The target is a MarR family winged helix-turn-helix transcriptional regulator from Actinomycetes.

Target sequence: MVMILQARALEAKVEAGLRSIDLSLRRLGLMGHLQREPGISFSALARRAGIKVQSLHPIVDAMIADGYANAEGGVGQGRAAIIRLTDRGVEALDRANALIAEFDSSEFANEERAELGVALRRIGEVWLQERLAGTKSADT

Starting minibinder sequence: SSDEELKEGAREAAQLLKTYMSGNPDDPEAQFRAKLVALAVYLFFKENGYPLEERKKFLELIEKIMSEN

Predicted starting complex, target first:
């Protein structure tokens, strides 16, 4: 109970900071994928973010409306929309990354906190990799 | 007792990790959310006066809980 409330409070603080520059953790994550894979398809972006295409649609539409991303028809038109960050999107991502880096340096400058961060991230990643490996095996 | 509080805390931390990291492990949002769990764990230790050297035992409890179905 206490940790859940603390995690929610920390999340709310970060989201408030991102909102002040018209972003969110969700947009930051999606924009990170777009930066790593320019021209990624809509369906591939959904897979990278771990969400359904139906859930991704309104989020990408909002990012396009805000001038952060473009969706263009791919090969076959309309079926494989290609998504790219705009120049404004790249600038917004840079500002968001700077905000996250400031949060990291503020909260994780303490060596003990940083060591906890590495350890807990590793535990979570091992758990996820085992679950994803089991899922892929079952799908084959 | 303090041992029961530590076990309950470890269950809560494991639950948070499962919730916050249920997506793609390469997803930047999921990676950041794991950092929020770390801060919540740190605050739990600080607010309850646990010595941070017990951190290793606590992490082992989380690993055990996460590995169980």

All structures and effects on binding described here are computed, and none has been measured experimentally.

In the starting binder, loop residue Asp27 hydrogen-bonds to target His33, while in helix 2 Ala38 touches target Phe108 and Tyr42 lies against target Arg113 and Leu116. What do Asp27Gly, Ala38Met and Tyr42Phe do?

Predicted binding is far weaker, so the starting design remains the incumbent, the best so far and the basis for the next trial. Gly27 only grazes His33, Met38 meets target Leu120, and Phe42 rests on target Glu112 and Leu116. The lost hydrogen bond or crowding by methionine may be responsible.

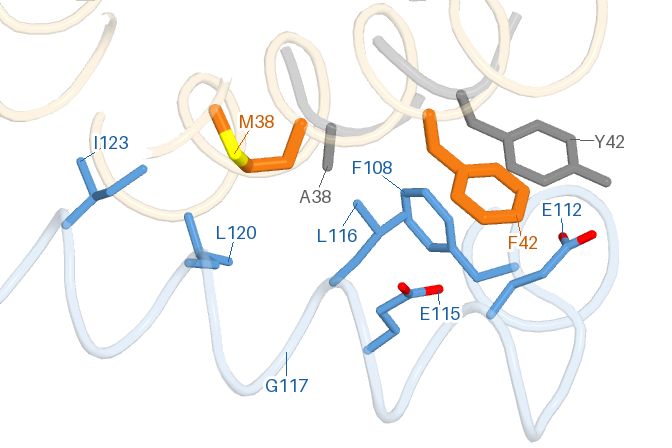
Ala38Met and Tyr42Phe near target Phe108, Leu116 and Leu120, with old side chains gray, new ones orange and target residues blue. Here and below, any dashes link polar atoms that lie close in one sampled model; the text follows the consensus of the predictions, so the two can differ.

Binder Lys18 in helix 1 lies against target Trp127, and Arg33 in helix 2 forms a salt bridge with target Glu11. How do Lys18Gln and Arg33Lys fare?

The design ranks higher and becomes the incumbent. Both residues keep their partners, so their own contacts do not explain the gain. Elsewhere, binder Pro25, Val37 and Leu39 pick up contacts.

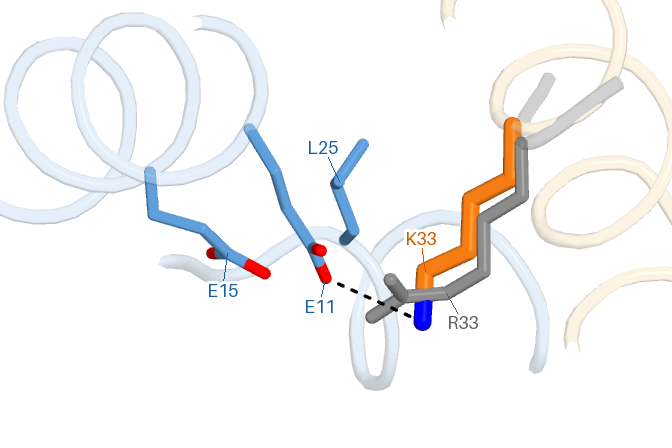
Arg33Lys beside target Glu11, Glu15 and Leu25.

The backbone of binder loop residue Asp26 hydrogen-bonds to target Arg36. In helix 2, Glu29 touches target Leu25 and pairs with Arg26, and Gln31 meets target Arg121. What follows from Asp26Tyr, Glu29Asp and Gln31Leu?

This trial scores far below the incumbent. Tyr26 lies against target Arg48 and Leu31 stays on Arg121, while Asp29 bonds to the backbone of target Gly29. The shorter acid gives up the Arg26 salt bridge, which may be part of the cost.

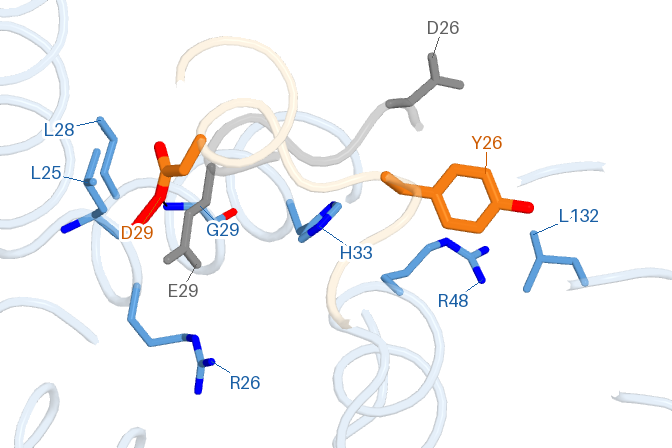
Glu29Asp and Asp26Tyr with target Leu25, Arg26, Gly29 and Arg48.

Binder loop residue Asn24 touches target Arg48, Leu36 in helix 2 touches target Glu11 and Phe103, and Arg55 in helix 3 pairs with target Glu115 and rests on Leu116. What about Asn24Glu, Leu36Phe and Arg55Ile?

Predicted binding is stronger, and all three substitutions are carried forward. Glu24 adds a salt bridge and a backbone hydrogen bond with Arg48. Phe36 extends to target Ala7, Leu10, Val14 and Leu25, and Ile55 keeps only Leu116. A better-filled hydrophobic pocket and the new charge pair could both contribute.

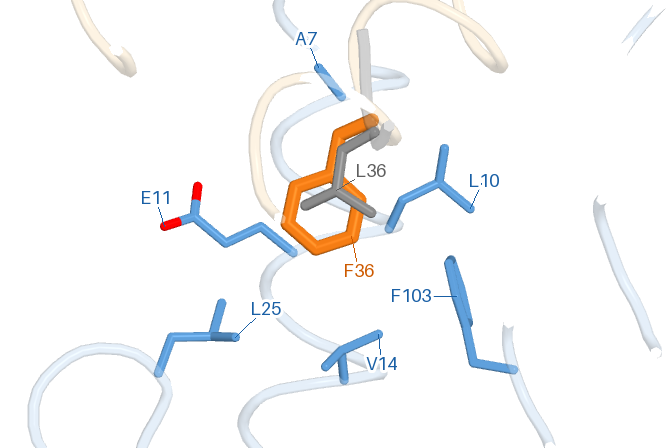
Leu36Phe among target Ala7, Leu10, Glu11, Val14, Leu25 and Phe103.

Val41, in binder helix 2, sits against target Met3, Leu116 and Leu120. How does Val41Tyr compare?

It is predicted to bind far more weakly and is dropped. Tyrosine retains only Met3, suggesting that its large, polar-tipped ring does not fit this nonpolar space.

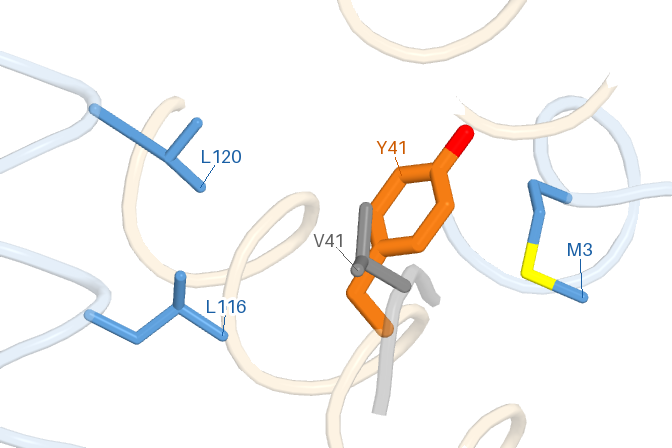
Val41Tyr with target Met3, Leu116 and Leu120.

Binder loop residue Pro25 contacts target Glu125, Gln129 and Leu132, and Glu47 in helix 2 hydrogen-bonds to target Gln6. What happens with Pro25Thr and Glu47Trp?

The pair ranks far lower, and the incumbent stays. The model cannot place this binder reliably, so contacts offer no explanation.

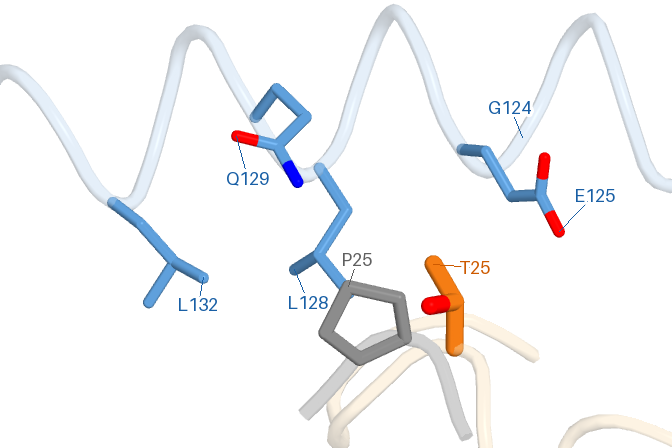
Pro25Thr near target Glu125, Leu128, Gln129 and Leu132.

In binder helix 1, Glu12 hydrogen-bonds to the backbone of target Met1 and Val2, and Leu16 touches target Met3, Ile4 and Ala7. Where do Glu12Asp and Leu16Trp leave the design?

It scores far below the incumbent. Asp12 touches only Ile4, and Trp16 shifts to target Ala7 and Arg8. Aspartate may be too short to reach the backbone, and tryptophan too bulky for leucine's place.

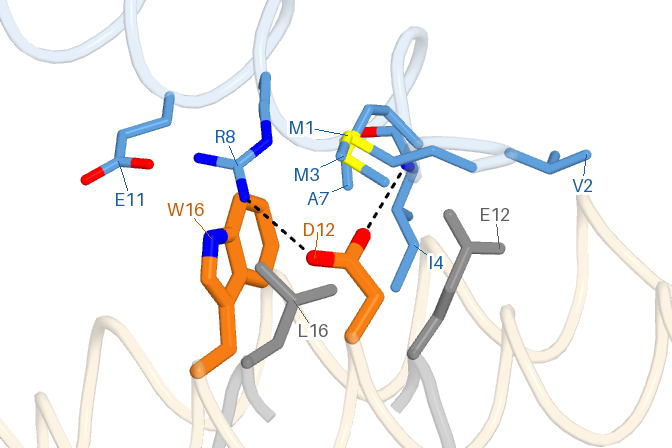
Glu12Asp and Leu16Trp beside target Met1, Met3, Ile4, Ala7 and Arg8.

Binder Pro25 rests on the target's last helix, as does Glu63 of helix 3, at target Ile123. What is the effect of Pro25Gln with Glu63Ser?

Predicted binding is weaker, and neither is kept. Both new side chains hardly reach that helix, so lost packing is a plausible cause.

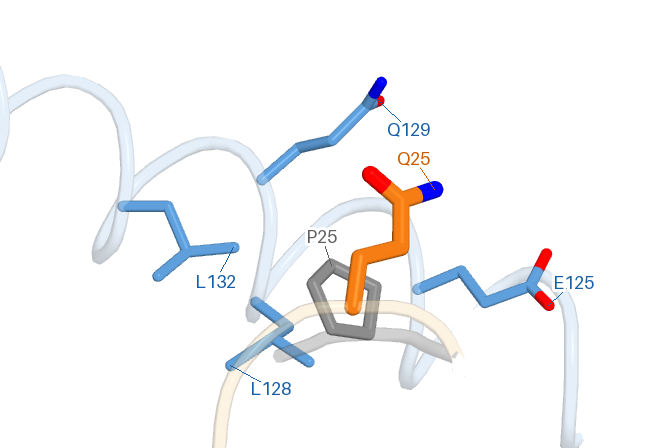
Pro25Gln with target Glu125, Leu128, Gln129 and Leu132.

Binder Leu16 meets target Met3, Ile4 and Ala7, while loop residue Gly23 skims the target around Arg48. How do Leu16His and Gly23Gln perform?

They rank far lower than the incumbent. His16 holds only Ile4, and Gln23 touches target Ala49. Polar histidine may suit the nonpolar patch poorly, and the loop may need glycine's flexibility.

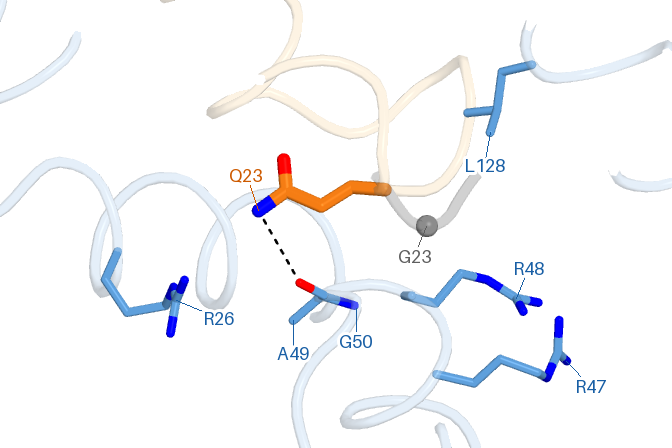
Gly23Gln near target Arg47, Arg48, Ala49 and Gly50.

Binder Glu24 pairs with target Arg48, and Val37 in helix 2 touches target Leu120. What comes of Glu24Asn and Val37Gln?

The design is predicted to bind far more weakly and is set aside. Asn24 bonds to the Arg48 backbone without a salt bridge, and Gln37 moves to target Ala7. Losing the charge pair and putting an amide among nonpolar residues could each hurt.

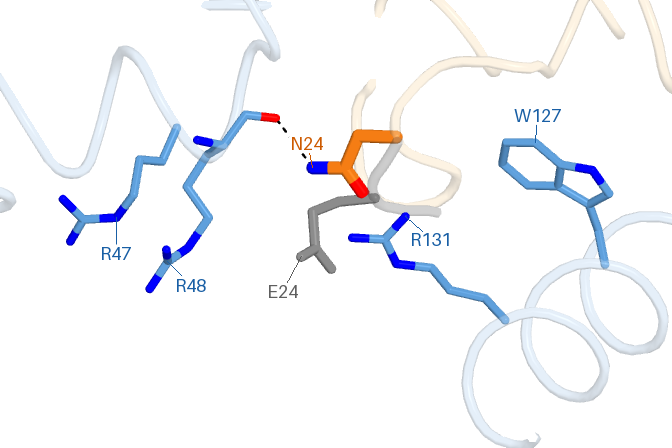
Glu24Asn near target Arg47 and Arg48, with the old binder laid onto the new pose.

Binder Glu12 bonds to the backbone at the target's amino terminus, and loop residue Ser22 brushes target Ala49, Gly50 and Leu128. What do Glu12Gln and Ser22Asn change?

The design ranks about level with the incumbent, which is retained. Gln12 bonds to the backbone of target Met3 and Ile4, and Asn22 remains peripheral. Reach and hydrogen bonding seem to matter more than charge at position 12.

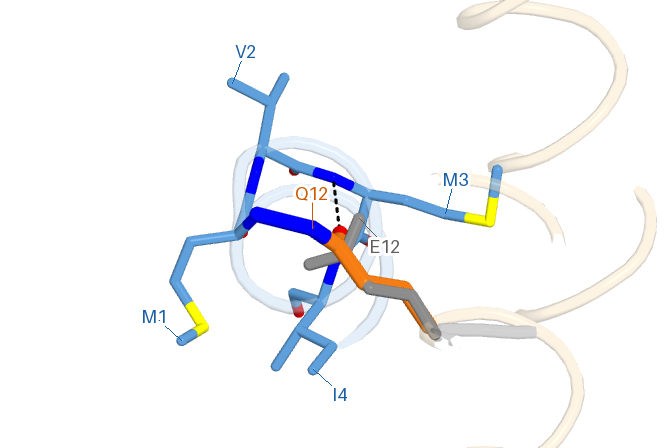
Glu12Gln with target Met1, Val2, Met3 and Ile4.

Leu17, in binder helix 1, lies against target Leu120 and Ile123. How does Leu17Ile fare?

Predicted binding is far weaker, so leucine stays. Ile17 only grazes target Leu120 and Gly124, and binder Val37 and Tyr42 also lose contacts. Branching closer to the backbone probably spoils the fit.

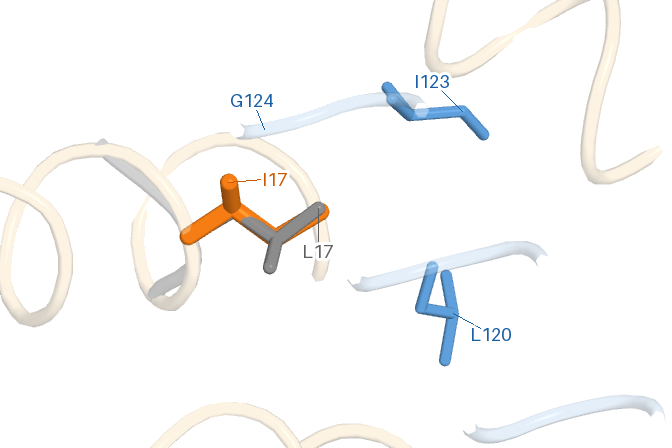
Leu17Ile beside target Leu120, Ile123 and Gly124.

Binder Gly9 in helix 1 scarcely reaches target Met3, Pro25 touches target Glu125, Gln129 and Leu132, and Ala34 in helix 2 meets target Arg121. What about Gly9Phe, Pro25Val and Ala34Glu?

The trial scores below the incumbent. Phe9 settles on Met3, Val25 trades Leu132 for Leu128, and Glu34 pairs with Arg121. These gains may be outweighed as binder Leu17 loses its packing and Asp26 its salt bridge with target Arg36.

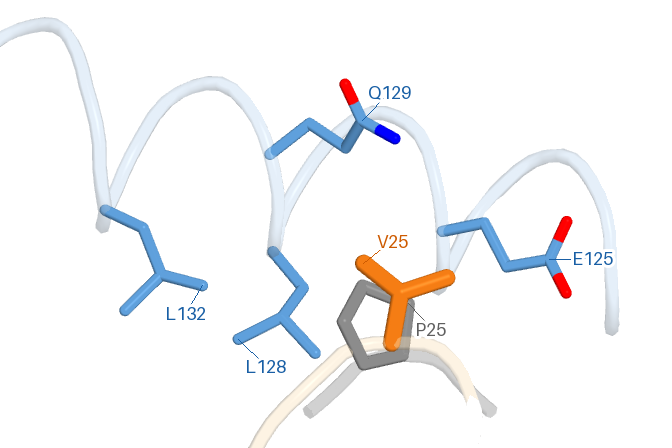
Pro25Val among target Glu125, Leu128, Gln129 and Leu132.

Leu39 in binder helix 2 contacts target Leu10, Phe103, Glu107, Phe108 and Arg113, and binder Glu63 touches target Ile123. Where do Leu39Met and Glu63Ala rank?

They rank lower and are discarded. Ala63 still touches Ile123, but Met39 loses Glu107 and Arg113, hinting that branched leucine fills this site better.

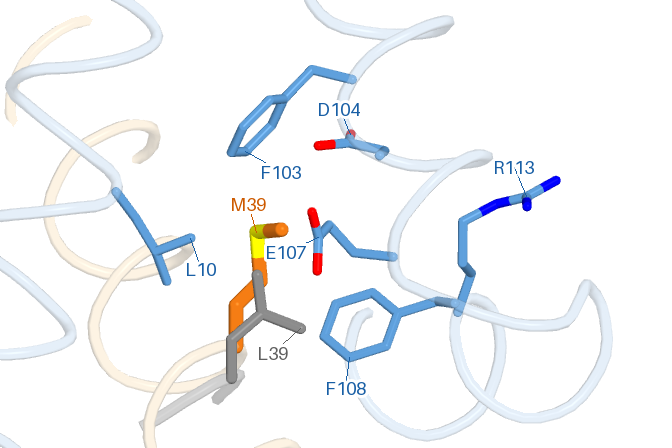
Leu39Met with target Leu10, Phe103, Glu107, Phe108 and Arg113.

Binder loop residue Met21 lies on target Gly124, Glu125 and Leu128. What does Met21Phe do?

The design is predicted to bind more tightly and becomes the incumbent. Phe21 keeps those contacts and adds target Trp127. The flat ring probably suits the space over Gly124, next to an aromatic partner.

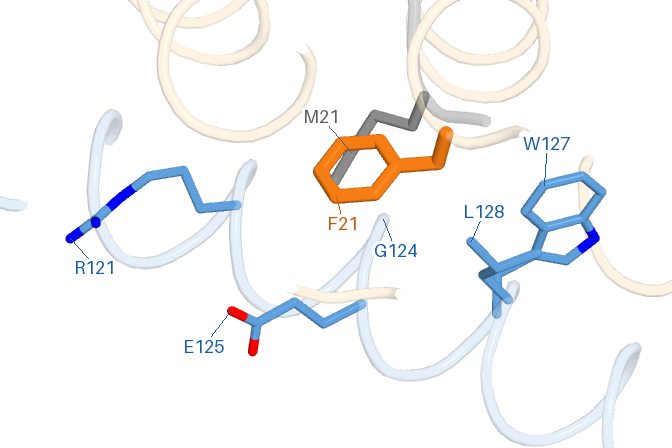
Met21Phe beside target Gly124, Glu125, Trp127 and Leu128.

Binder Leu16 now touches target Ile4 and Ala7, and Leu17 touches target Ile123. What results from Leu16Trp with Leu17Ile?

The pair scores far below the incumbent. Trp16 keeps both partners, but Ile17 has no consistent contact. Given its earlier result alone, Leu17Ile could account for much of the drop.

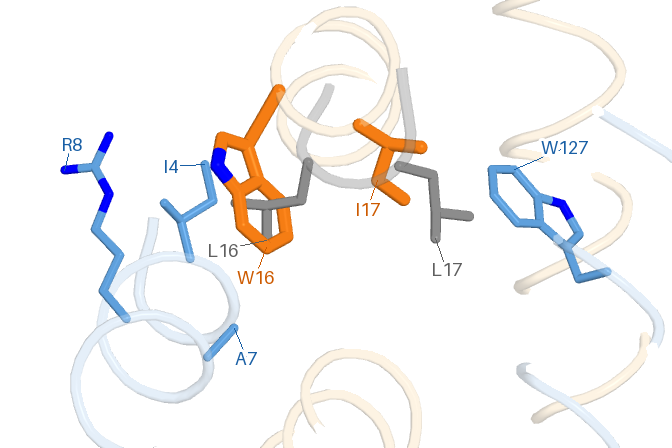
Leu16Trp and Leu17Ile near target Ile4, Ala7, Arg8 and Trp127, with the old binder laid onto the new pose.

The best design carries Lys18Gln, Met21Phe, Asn24Glu, Arg33Lys, Leu36Phe and Arg55Ile, and its predicted binding is far stronger than that of the starting binder.

Final sequence: SSDEELKEGAREAAQLLQTYFSGEPDDPEAQFKAKFVALAVYLFFKENGYPLEEIKKFLELIEKIMSEN

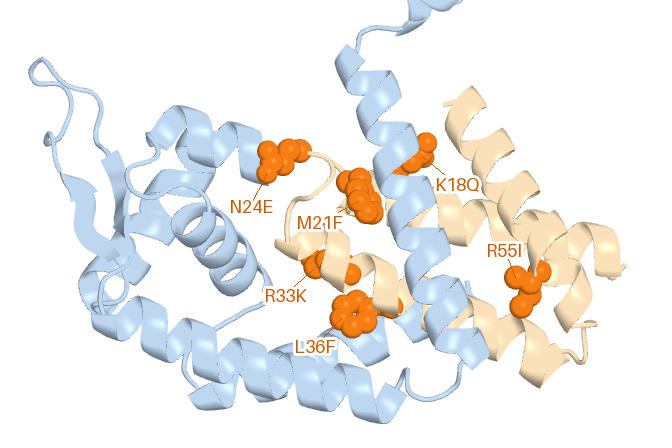
The whole final complex, with the target pale blue, the binder pale orange and side chains that differ from the start as orange spheres.

Against this target, the predictions favor a hydrophobic face on binder helix 2. Phe32, Phe36 and Leu39 cover the patch around target Leu10, Val14, Leu25 and Phe103, while compact Val37, Ala38 and Val41 meet the surface around target Leu116 and Leu120. They also favor leucines at binder positions 16 and 17, phenylalanine at 21 and proline at 25. Around this core, they favor a long hydrogen-bonding side chain at binder position 12, glutamates at 24 and 29 facing target Arg48 and Arg26, Asp27 beside target His33, and a positive charge at 33 facing target Glu11.

The clearest substitutions to avoid are Leu17Ile and Val41Tyr, each predicted to weaken binding greatly on its own. Shortening the acids at 12 or 29, enlarging 38, making 37 polar, or replacing Leu16 or Pro25 also looks unfavorable, though these changes appear only alongside other substitutions.